# Changing a minibinder against a cyanobacterial DUF3539 protein

The binder covers a surface made of the target's N-terminal strand, neighbouring strands and nearby loops, where exposed backbone lies among aromatic, aliphatic and polar side chains. The target is a DUF3539 family protein from Cyanobacteriota, possibly just one domain of it.

Target sequence: MSTENYLNHPNFGLLFRVCIAGEGQELFATLYAHRLFFIVRNDRSGLSFEPIGRVESKQIIEQRLRLIRRTGHQTEYEHLQKTYKQTF

Starting minibinder, 93 residues: GSSLTLNLTKNDLRILSIIMQFVAKKGISAKKLEKMIKNESKEYKKLKKKVIKDLKKEGIEVKSEKQIKRLFKMALKVLKNEGRITIDMKDDQ

Predicted complex (target, then binder):
Amino acid sequence: MSTENYLNHPNFGLLFRVCIAGEGQELFATLYAHRLFFIVRNDRSGLSFEPIGRVESKQIIEQRLRLIRRTGHQTEYEHLQKTYKQTF
Amino acid sequence: GSSLTLNLTKNDLRILSIIMQFVAKKGISAKKLEKMIKNESKEYKKLKKKVIKDLKKEGIEVKSEKQIKRLFKMALKVLKNEGRITIDMKDDQ
Repeated sequence: MSTENYLNHPNFGLLFRVCIAGEGQELFATLYAHRLFFIVRNDRSGLSFEPIGRVESKQIIEQRLRLIRRTGHQTEYEHLQKTYKQTF
Repeated sequence: GSSLTLNLTKNDLRILSIIMQFVAKKGISAKKLEKMIKNESKEYKKLKKKVIKDLKKEGIEVKSEKQIKRLFKMALKVLKNEGRITIDMKDDQ
């Protein structure tokens, strides 16, 4: 049983949800090997996609890994850690 | 906001992803894609050929013409959806 979340970007196609990136913000990535990353916000005017660099994306994922390790969410931790290792 | 739930195999998802990349690259609107599929236009046939060529290049199996058409119709649903897409992965065995 695996359930995954996606959004369609009008210029880049399907993006998969990587992790929470902050309050009201999520990190999404393209599905192919040369990954592009986006901070997605849902505000009053709808969804916005802010492109961000590989270094910032790595830091966001590392920050999230530290947080979910502290909270004991082992399944989420293992999934995100696998994504991290495959991406960086 | 609105949401869309799909039940896909990994093979389906890989094909759908390639379709969505071509749709984005060519700037095809939901309205245009809908007409292309409904009419089985020359544009649809050309797009389908390009998708199949790219899938072959990536080593992604197309299981049937029915699968491809279903996934193009699903791509239309994705284009019409402005919100979250939930994909429940099913076995492709």

The starting binder lays its first helix across target Y6, L14 and Y32, while its second strand pairs with the backbone of target S2, E4 and Y6. All structures and outcomes here come from computation, not measurement.

## Trial 1: S17A

Binder S17, in helix 1, only grazes target L14 and L31. The predicted affinity class for S17A is unaltered, and the starting design stays.

Alanine brushes the same leucines and also target Y32. The serine hydroxyl seems to contribute little here.

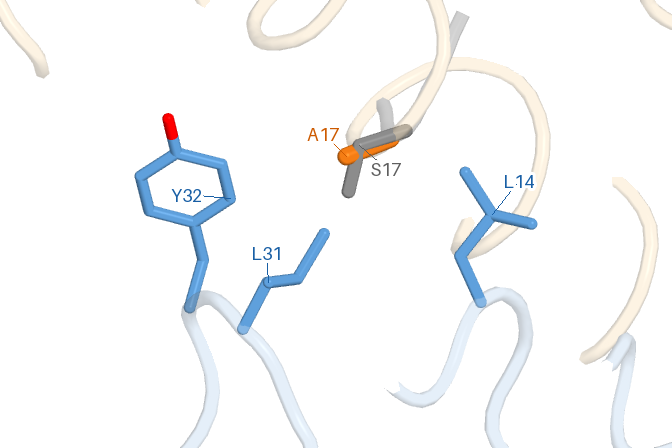
S17A beside target L14, L31 and Y32, with the old side chain in gray, the new one in orange and target residues in blue. Dashes in these pictures mark polar contacts in a single prediction; the description keeps to bonds found in a majority of the models.

## Trial 2: D88T

Binder D88, in strand 2, hydrogen-bonds to target T3. Predicted binding after D88T is better than that of the best design so far, and the change is carried forward.

Threonine keeps the hydrogen bond and also rests against target M1. Elsewhere, binder L13 reaches target L31, while binder R84 leaves target N5. Threonine suits strands and offers a methyl group to the methionine, either of which could explain the gain.

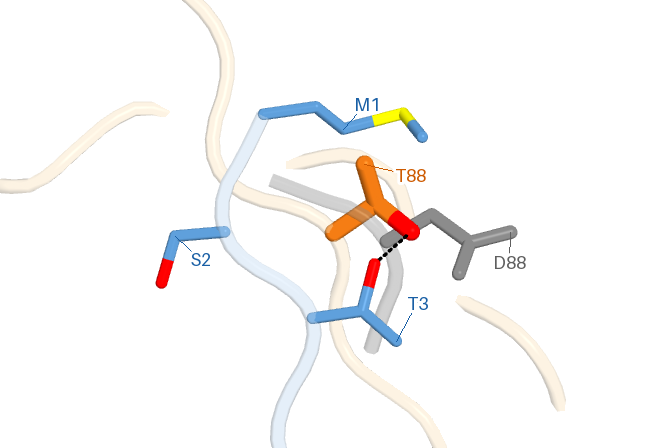
D88T with target M1, S2 and T3.

## Trial 3: R84Y

Binder R84, in the loop before strand 2, forms a salt bridge with target E26 but lies near the like charge of target R17. My read on the prediction for R84Y is probably no real difference, so arginine stays.

Tyrosine lies against target L7 and F28 and hydrogen-bonds to E26, and binder T86 gains a hydrogen bond to target N5. These additions may simply offset the lost salt bridge.

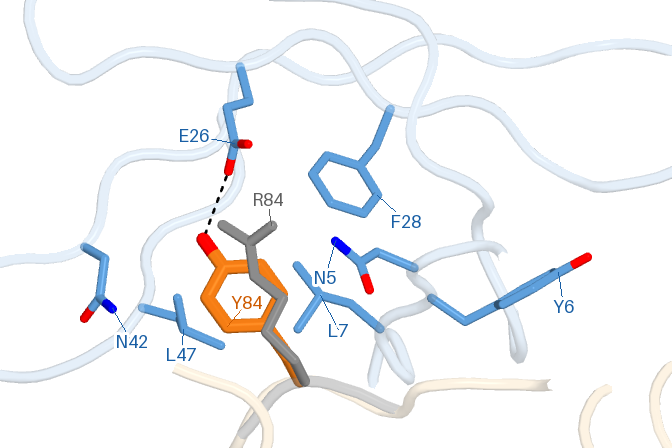
R84Y among target N5, L7, E26, F28 and L47.

## Trial 4: R14Y/L79Y/E82D

Binder R14 in helix 1 leans on target Y32. Binder L79 in helix 4 and E82 in the following loop skim target N8 and L47, respectively. In the R14Y/L79Y/E82D variant, modelled recognition of the target is far poorer, and the changes are dropped.

Neither Y14 nor D82 holds a lasting contact, Y79 still only skims target N8, and binder M20 comes off target L14. Weaker packing along helix 1 is a plausible cause, but no single change can be blamed.

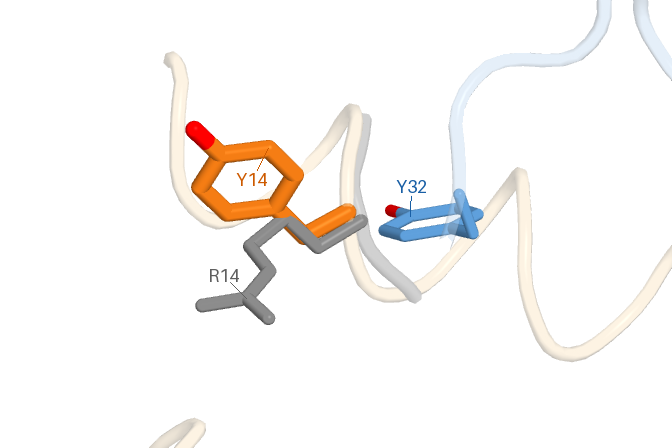
R14Y with target Y32.

## Trial 5: Q21Y

Binder Q21, in helix 1, now has only glancing contact with target F12 and G13. Set against the best design so far, the Q21Y variant is predicted to bind tighter, and it is kept.

The new ring settles against target Y32 and A33. Around it, binder S17 meets target L31, binder A24 meets target F12, and binder D54 hydrogen-bonds to target Y32. A broad aromatic face probably fits this target loop better than a flexible amide does, helping its neighbours seat as well.

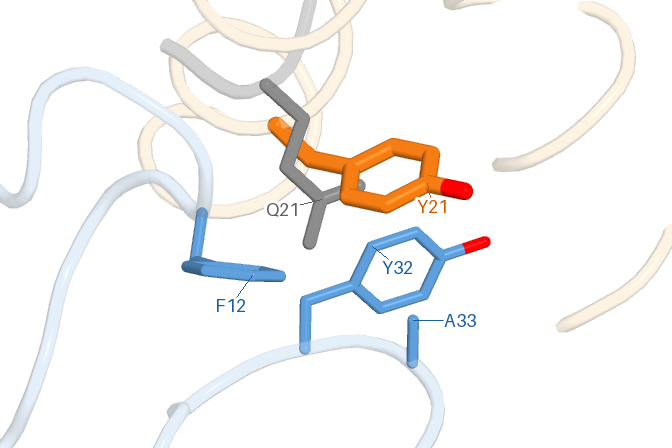
Q21Y with target F12, Y32 and A33.

## Trial 6: D54A

Binder D54, in helix 3, lies against target Y32 and hydrogen-bonds to it. The computed affinity class for D54A is unaltered, and aspartate stays.

Alanine loses the hydrogen bond and hardly reaches the ring. That bond may be worth little because water can satisfy the same groups when the proteins are apart.

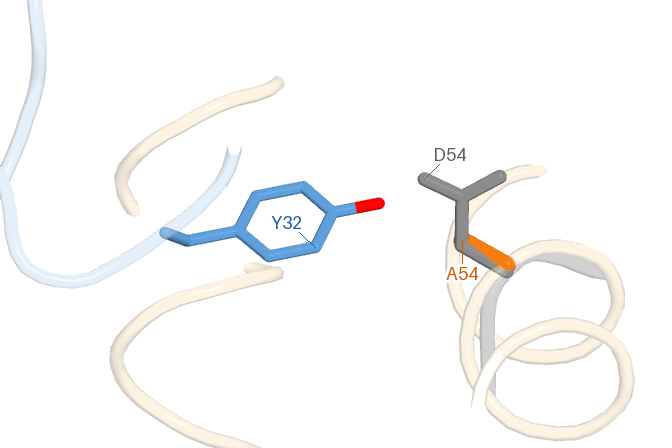
D54A with target Y32.

## Trial 7: Y21I

Binder Y21 covers target Y32 and A33 from helix 1. Binding after Y21I is predicted to be worse than that of the best design so far, so tyrosine stays.

Isoleucine reaches target Y32 but not A33, and the contacts that binder S17, A24 and D54 gained in trial 5 disappear. Hydrophobicity alone seems insufficient, as a shorter, branched side chain lacks the ring's reach and flat face.

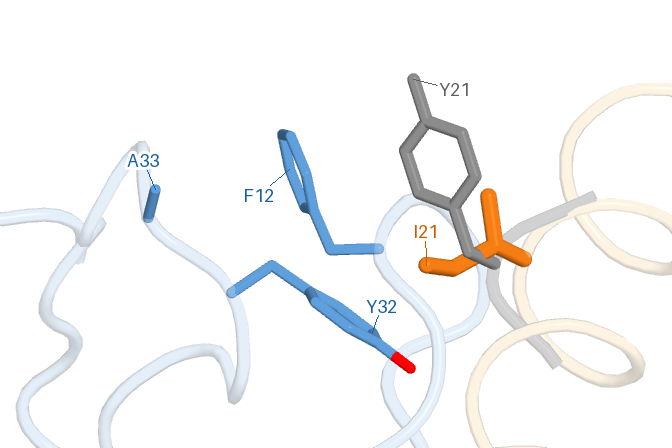
Y21I with target F12, Y32 and A33.

## Trial 8: E58R

Binder E58, in helix 3, rests against target Y32. I read the computed result for E58R as a probable loss in affinity, and the change is dropped.

Arginine only grazes that ring. Binder Y21 also loses target A33, and binder D54 loses its hydrogen bond. The longer, oppositely charged side chain may unsettle the arrangement around target Y32, though size and charge cannot be separated here.

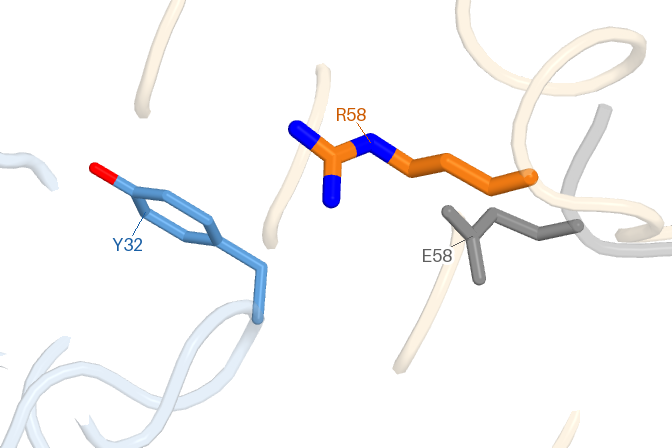
E58R with target Y32.

## Trial 9: I18Q/M20Q/I85Q

In helix 1, binder I18 touches target Y32 and binder M20 touches target L14. In strand 2, binder I85 pairs with the backbone of target Y6 and lies against Y6 and L7. Predicted recognition of the target is far poorer in the I18Q/M20Q/I85Q variant, which is discarded.

The variant cannot be placed reliably on the target, so its contacts are unknown. Putting polar amides at these hydrophobic positions probably weakens the helix and strand sides of the interface together.

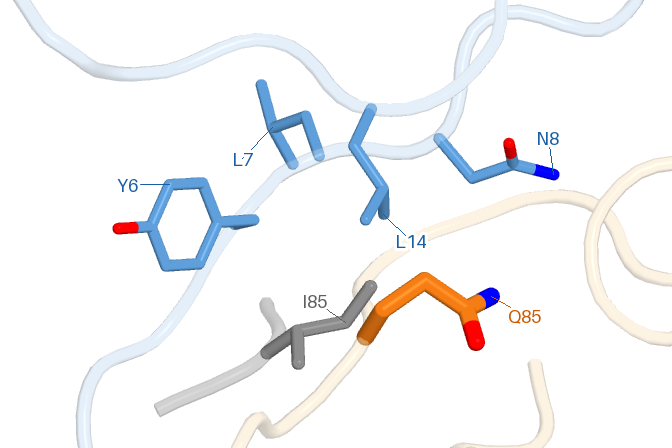
The I85Q position with target Y6, L7, N8 and L14.

## Trial 10: I85Q

Binder I85, with its backbone bond to target Y6 and packing against Y6 and L7, now changes alone. Versus the best design so far, the I85Q variant is expected to bind more weakly, and isoleucine stays.

Glutamine keeps the backbone bond but loses the packing, although binder R84 picks up target L7. Strand pairing apparently needs nonpolar support here. The loss is smaller than in trial 9, suggesting that I18Q, M20Q or both add to the damage there.

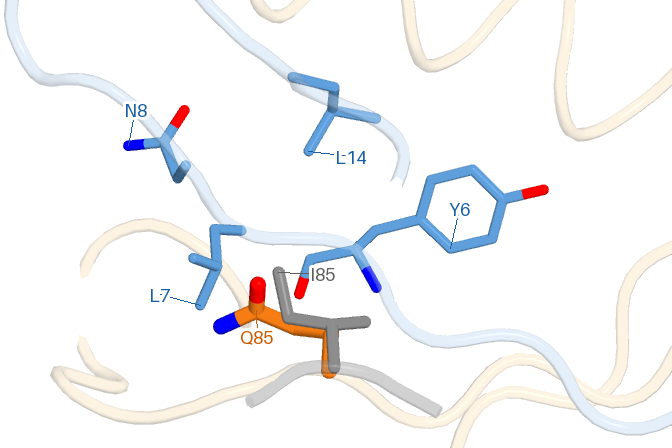
I85Q with target Y6, L7, N8 and L14.

## Trial 11: L16Y

Binder L16, in helix 1, sits against target L14. The predicted affinity class for L16Y is severely compromised, and leucine is retained.

No trustworthy bound arrangement emerges, so contacts cannot explain the loss. One possibility is that a space suited to leucine cannot take a larger ring with a polar tip.

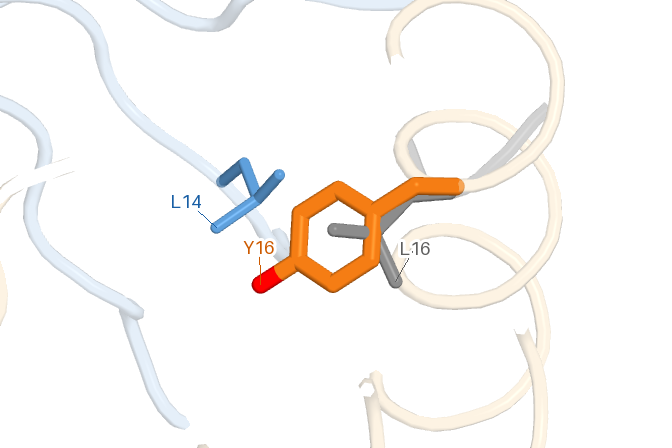
L16Y beside target L14, with the variant laid onto the earlier design's pose.

## Trial 12: L13I/I18W/M89N

In helix 1, binder L13 contacts target Y6 and L31, and binder I18 contacts target Y32. Binder M89, in strand 2, pairs with the backbone of target S2. Modelled binding after L13I/I18W/M89N is worse than that of the best design so far, and none of the changes is kept.

N89 preserves the backbone bond, but I13 only brushes its partners and W18 finds no stable contact. Binder Y21 loses target A33, while target Y32 loses its hydrogen bond with binder D54 and its packing with binder E58. The contacts point toward a poorer fit of helix 1, although no change is isolated.

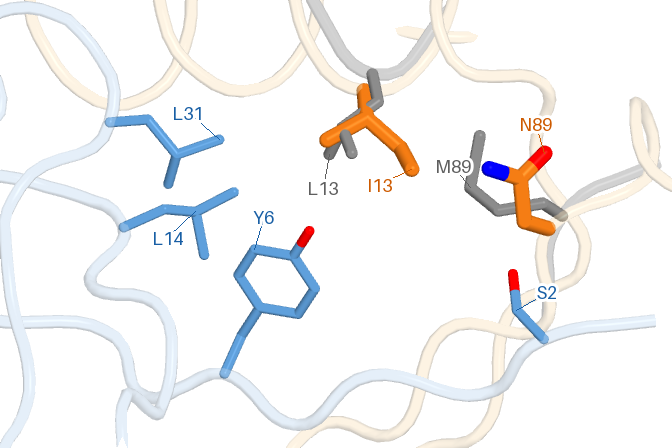
L13I and M89N with target S2, Y6, L14 and L31.

## Trial 13: S17A/R84Y/I87V

Binder S17 now touches target L31, and binder R84 bridges to target E26 near target R17. Binder I87, in strand 2, pairs with the backbone of target E4 and leans on target Y6. My read on the prediction for S17A/R84Y/I87V is a probable gain in affinity, and all three changes are carried forward.

A17 and V87 keep their predecessors' contacts. Y84 lies against target L7, F28 and L47 and hydrogen-bonds to E26, plausibly covering a nonpolar patch while removing a charge repulsion. Yet S17A and R84Y are each neutral alone on earlier designs, and I87V has no separate test, so the gain belongs to the combination.

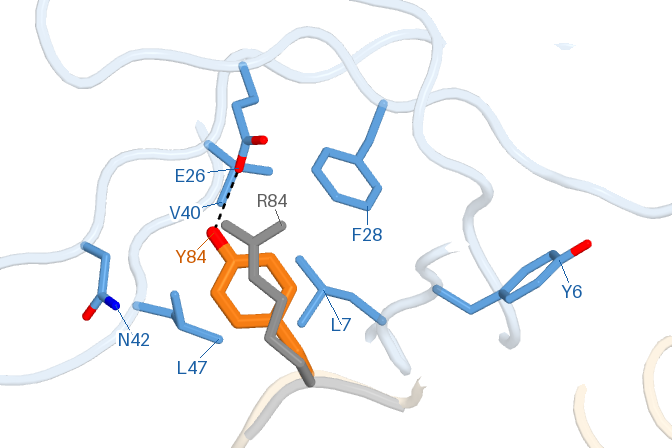
R84Y among target L7, E26, F28, V40 and L47.

## Trial 14: L13M

Binder L13 spans target Y6 and L31 from helix 1. In the L13M variant, computed recognition of the target is intact but no better, so leucine stays.

Methionine keeps target Y6 and loses L31, while binder M89 gains contact with target E4. A flexible nonpolar side chain of similar size seems an adequate substitute.

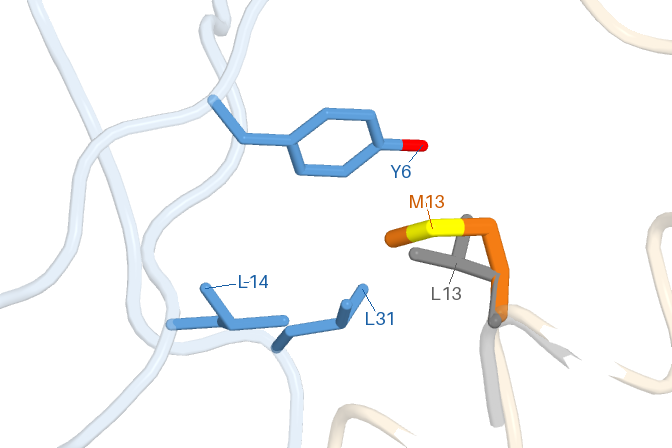
L13M with target Y6, L14 and L31.

## Trial 15: T86L

Binder T86, in strand 2, hydrogen-bonds to target N5. The T86L variant and the best design so far are predicted to bind about the same, and threonine stays.

Leucine makes only light contact with target T3, E4 and N5. The lost hydrogen bond appears to matter little.

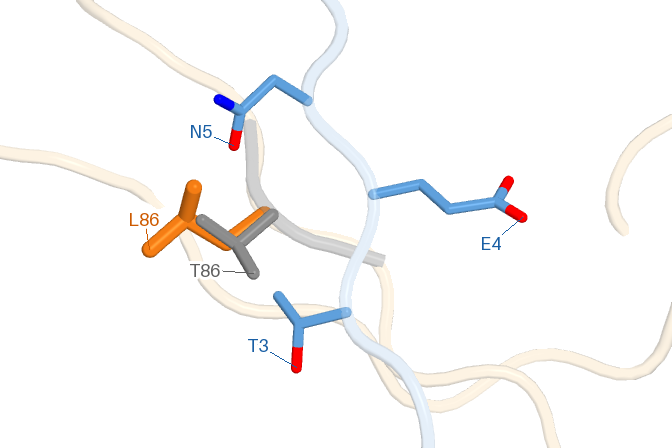
T86L with target T3, E4 and N5.

## Trial 16: Y21R/L79K/Y84S

Binder Y21 covers target Y32 and A33, and binder L79 skims target N8. Binder Y84 contacts target L7, F28, L47 and E26. The modelled affinity class for Y21R/L79K/Y84S is heavily compromised, and the variant is dropped.

R21 retains only target Y32, K79 grazes target N8 and P10, and S84 scarcely reaches target Y6 and L7. Binder L13 loses target L31, and target Y32 loses its packing with binder I18 and its hydrogen bond with binder D54. Removing both rings is the likely cause, but each change's share is unknown.

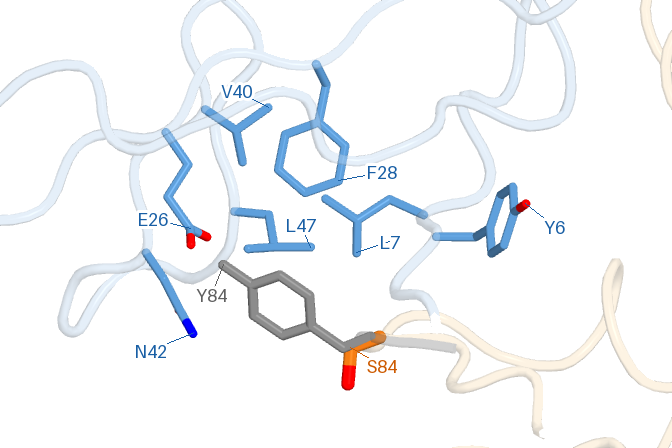
Y84S among target Y6, L7, E26, F28 and L47.

## Trial 17: M89L

Binder M89 meets target S2 through a backbone hydrogen bond. Expected binding after M89L is on par with that of the best design so far, which is unchanged.

Leucine makes the same bond, consistent with a contact that depends little on the side chain.

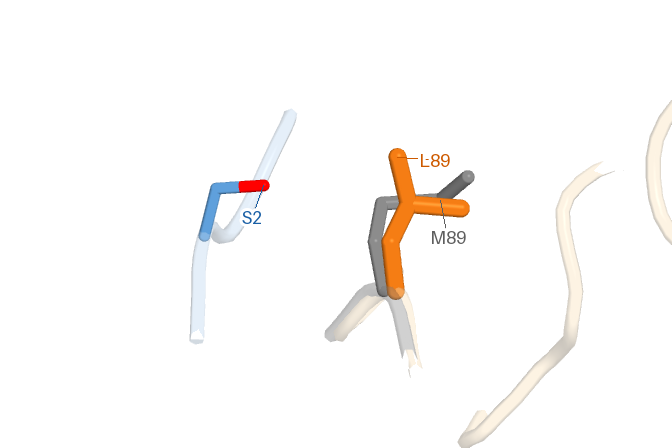
M89L with target S2.

## Trial 18: D54A

Binder D54 still touches and hydrogen-bonds to target Y32, now in the design carrying S17A/R84Y/I87V. My read on the computed effect of D54A is probably no real difference, and aspartate stays.

Alanine again keeps only faint contact with the ring. Agreement across two designs strengthens the inference that this hydrogen bond is dispensable, so its loss in weaker variants is more likely a symptom than a cause.

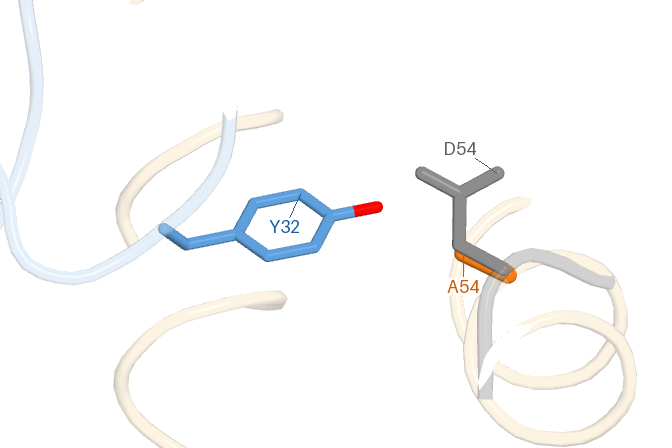
D54A beside target Y32.

## Trial 19: Y21E

Binder Y21 lies over target Y32 and A33. Compared with the best design so far, the Y21E variant is predicted to bind far more weakly, and tyrosine stays.

Glutamate touches target Y32 but not A33. Binder L13 and A17 both come off target L31, and binder D54 loses its hydrogen bond. Placing a charge against this largely nonpolar loop is probably costly, and binder D54 and E58, which border the same target ring, may repel it.

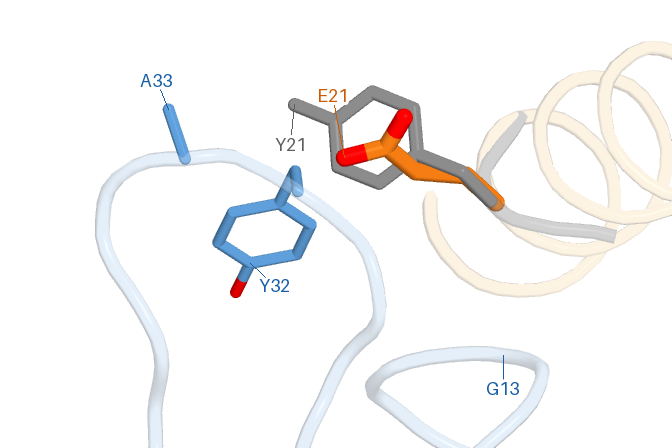
Y21E with target G13, Y32 and A33.

## The final design: S17A/Q21Y/R84Y/I87V/D88T

The best design overall comes from trial 13 and includes the changes kept in trials 2 and 5. Its predicted binding is far better than that of the starting design, and its interface is modelled with confidence.

Final sequence: GSSLTLNLTKNDLRILAIIMYFVAKKGISAKKLEKMIKNESKEYKKLKKKVIKDLKKEGIEVKSEKQIKRLFKMALKVLKNEGYITVTMKDDQ

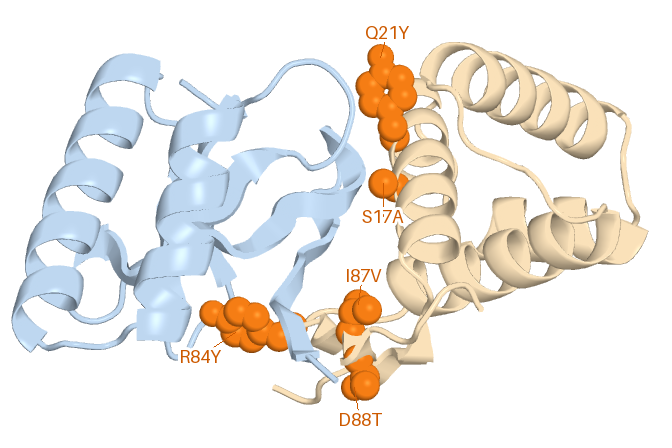
The whole final complex, with the target in pale blue, the binder in pale orange and side chains that differ from the start as orange spheres.

## What this target wants from a binder

The predictions favor a strand paired with target S2, E4 and Y6 and supported by side-chain packing. That means a hydrophobic residue such as isoleucine at binder 85, valine or isoleucine at 87, and threonine over aspartate at 88. Just before the strand, tyrosine at binder 84 covers target L7, F28 and L47, though a benefit appears only together with A17 and V87.

They also favor a largely nonpolar helix face over target L14, L31, Y32 and A33. The clearest preference is for tyrosine at binder 21, ahead of glutamine, isoleucine and especially glutamate. Around it, the favored binder has leucine or methionine at 13, leucine at 16, a small residue at 17, probably nonpolar residues at 18 and 20, and glutamate rather than arginine at 58 in helix 3.

The changes to avoid are tyrosine at binder 16, loss of the ring at 21, and polar replacements at hydrophobic contacts such as 85. Binder positions 54, 86 and 89 tolerate the single changes tried, suggesting that close nonpolar fit matters more to predicted affinity here than individual side-chain hydrogen bonds.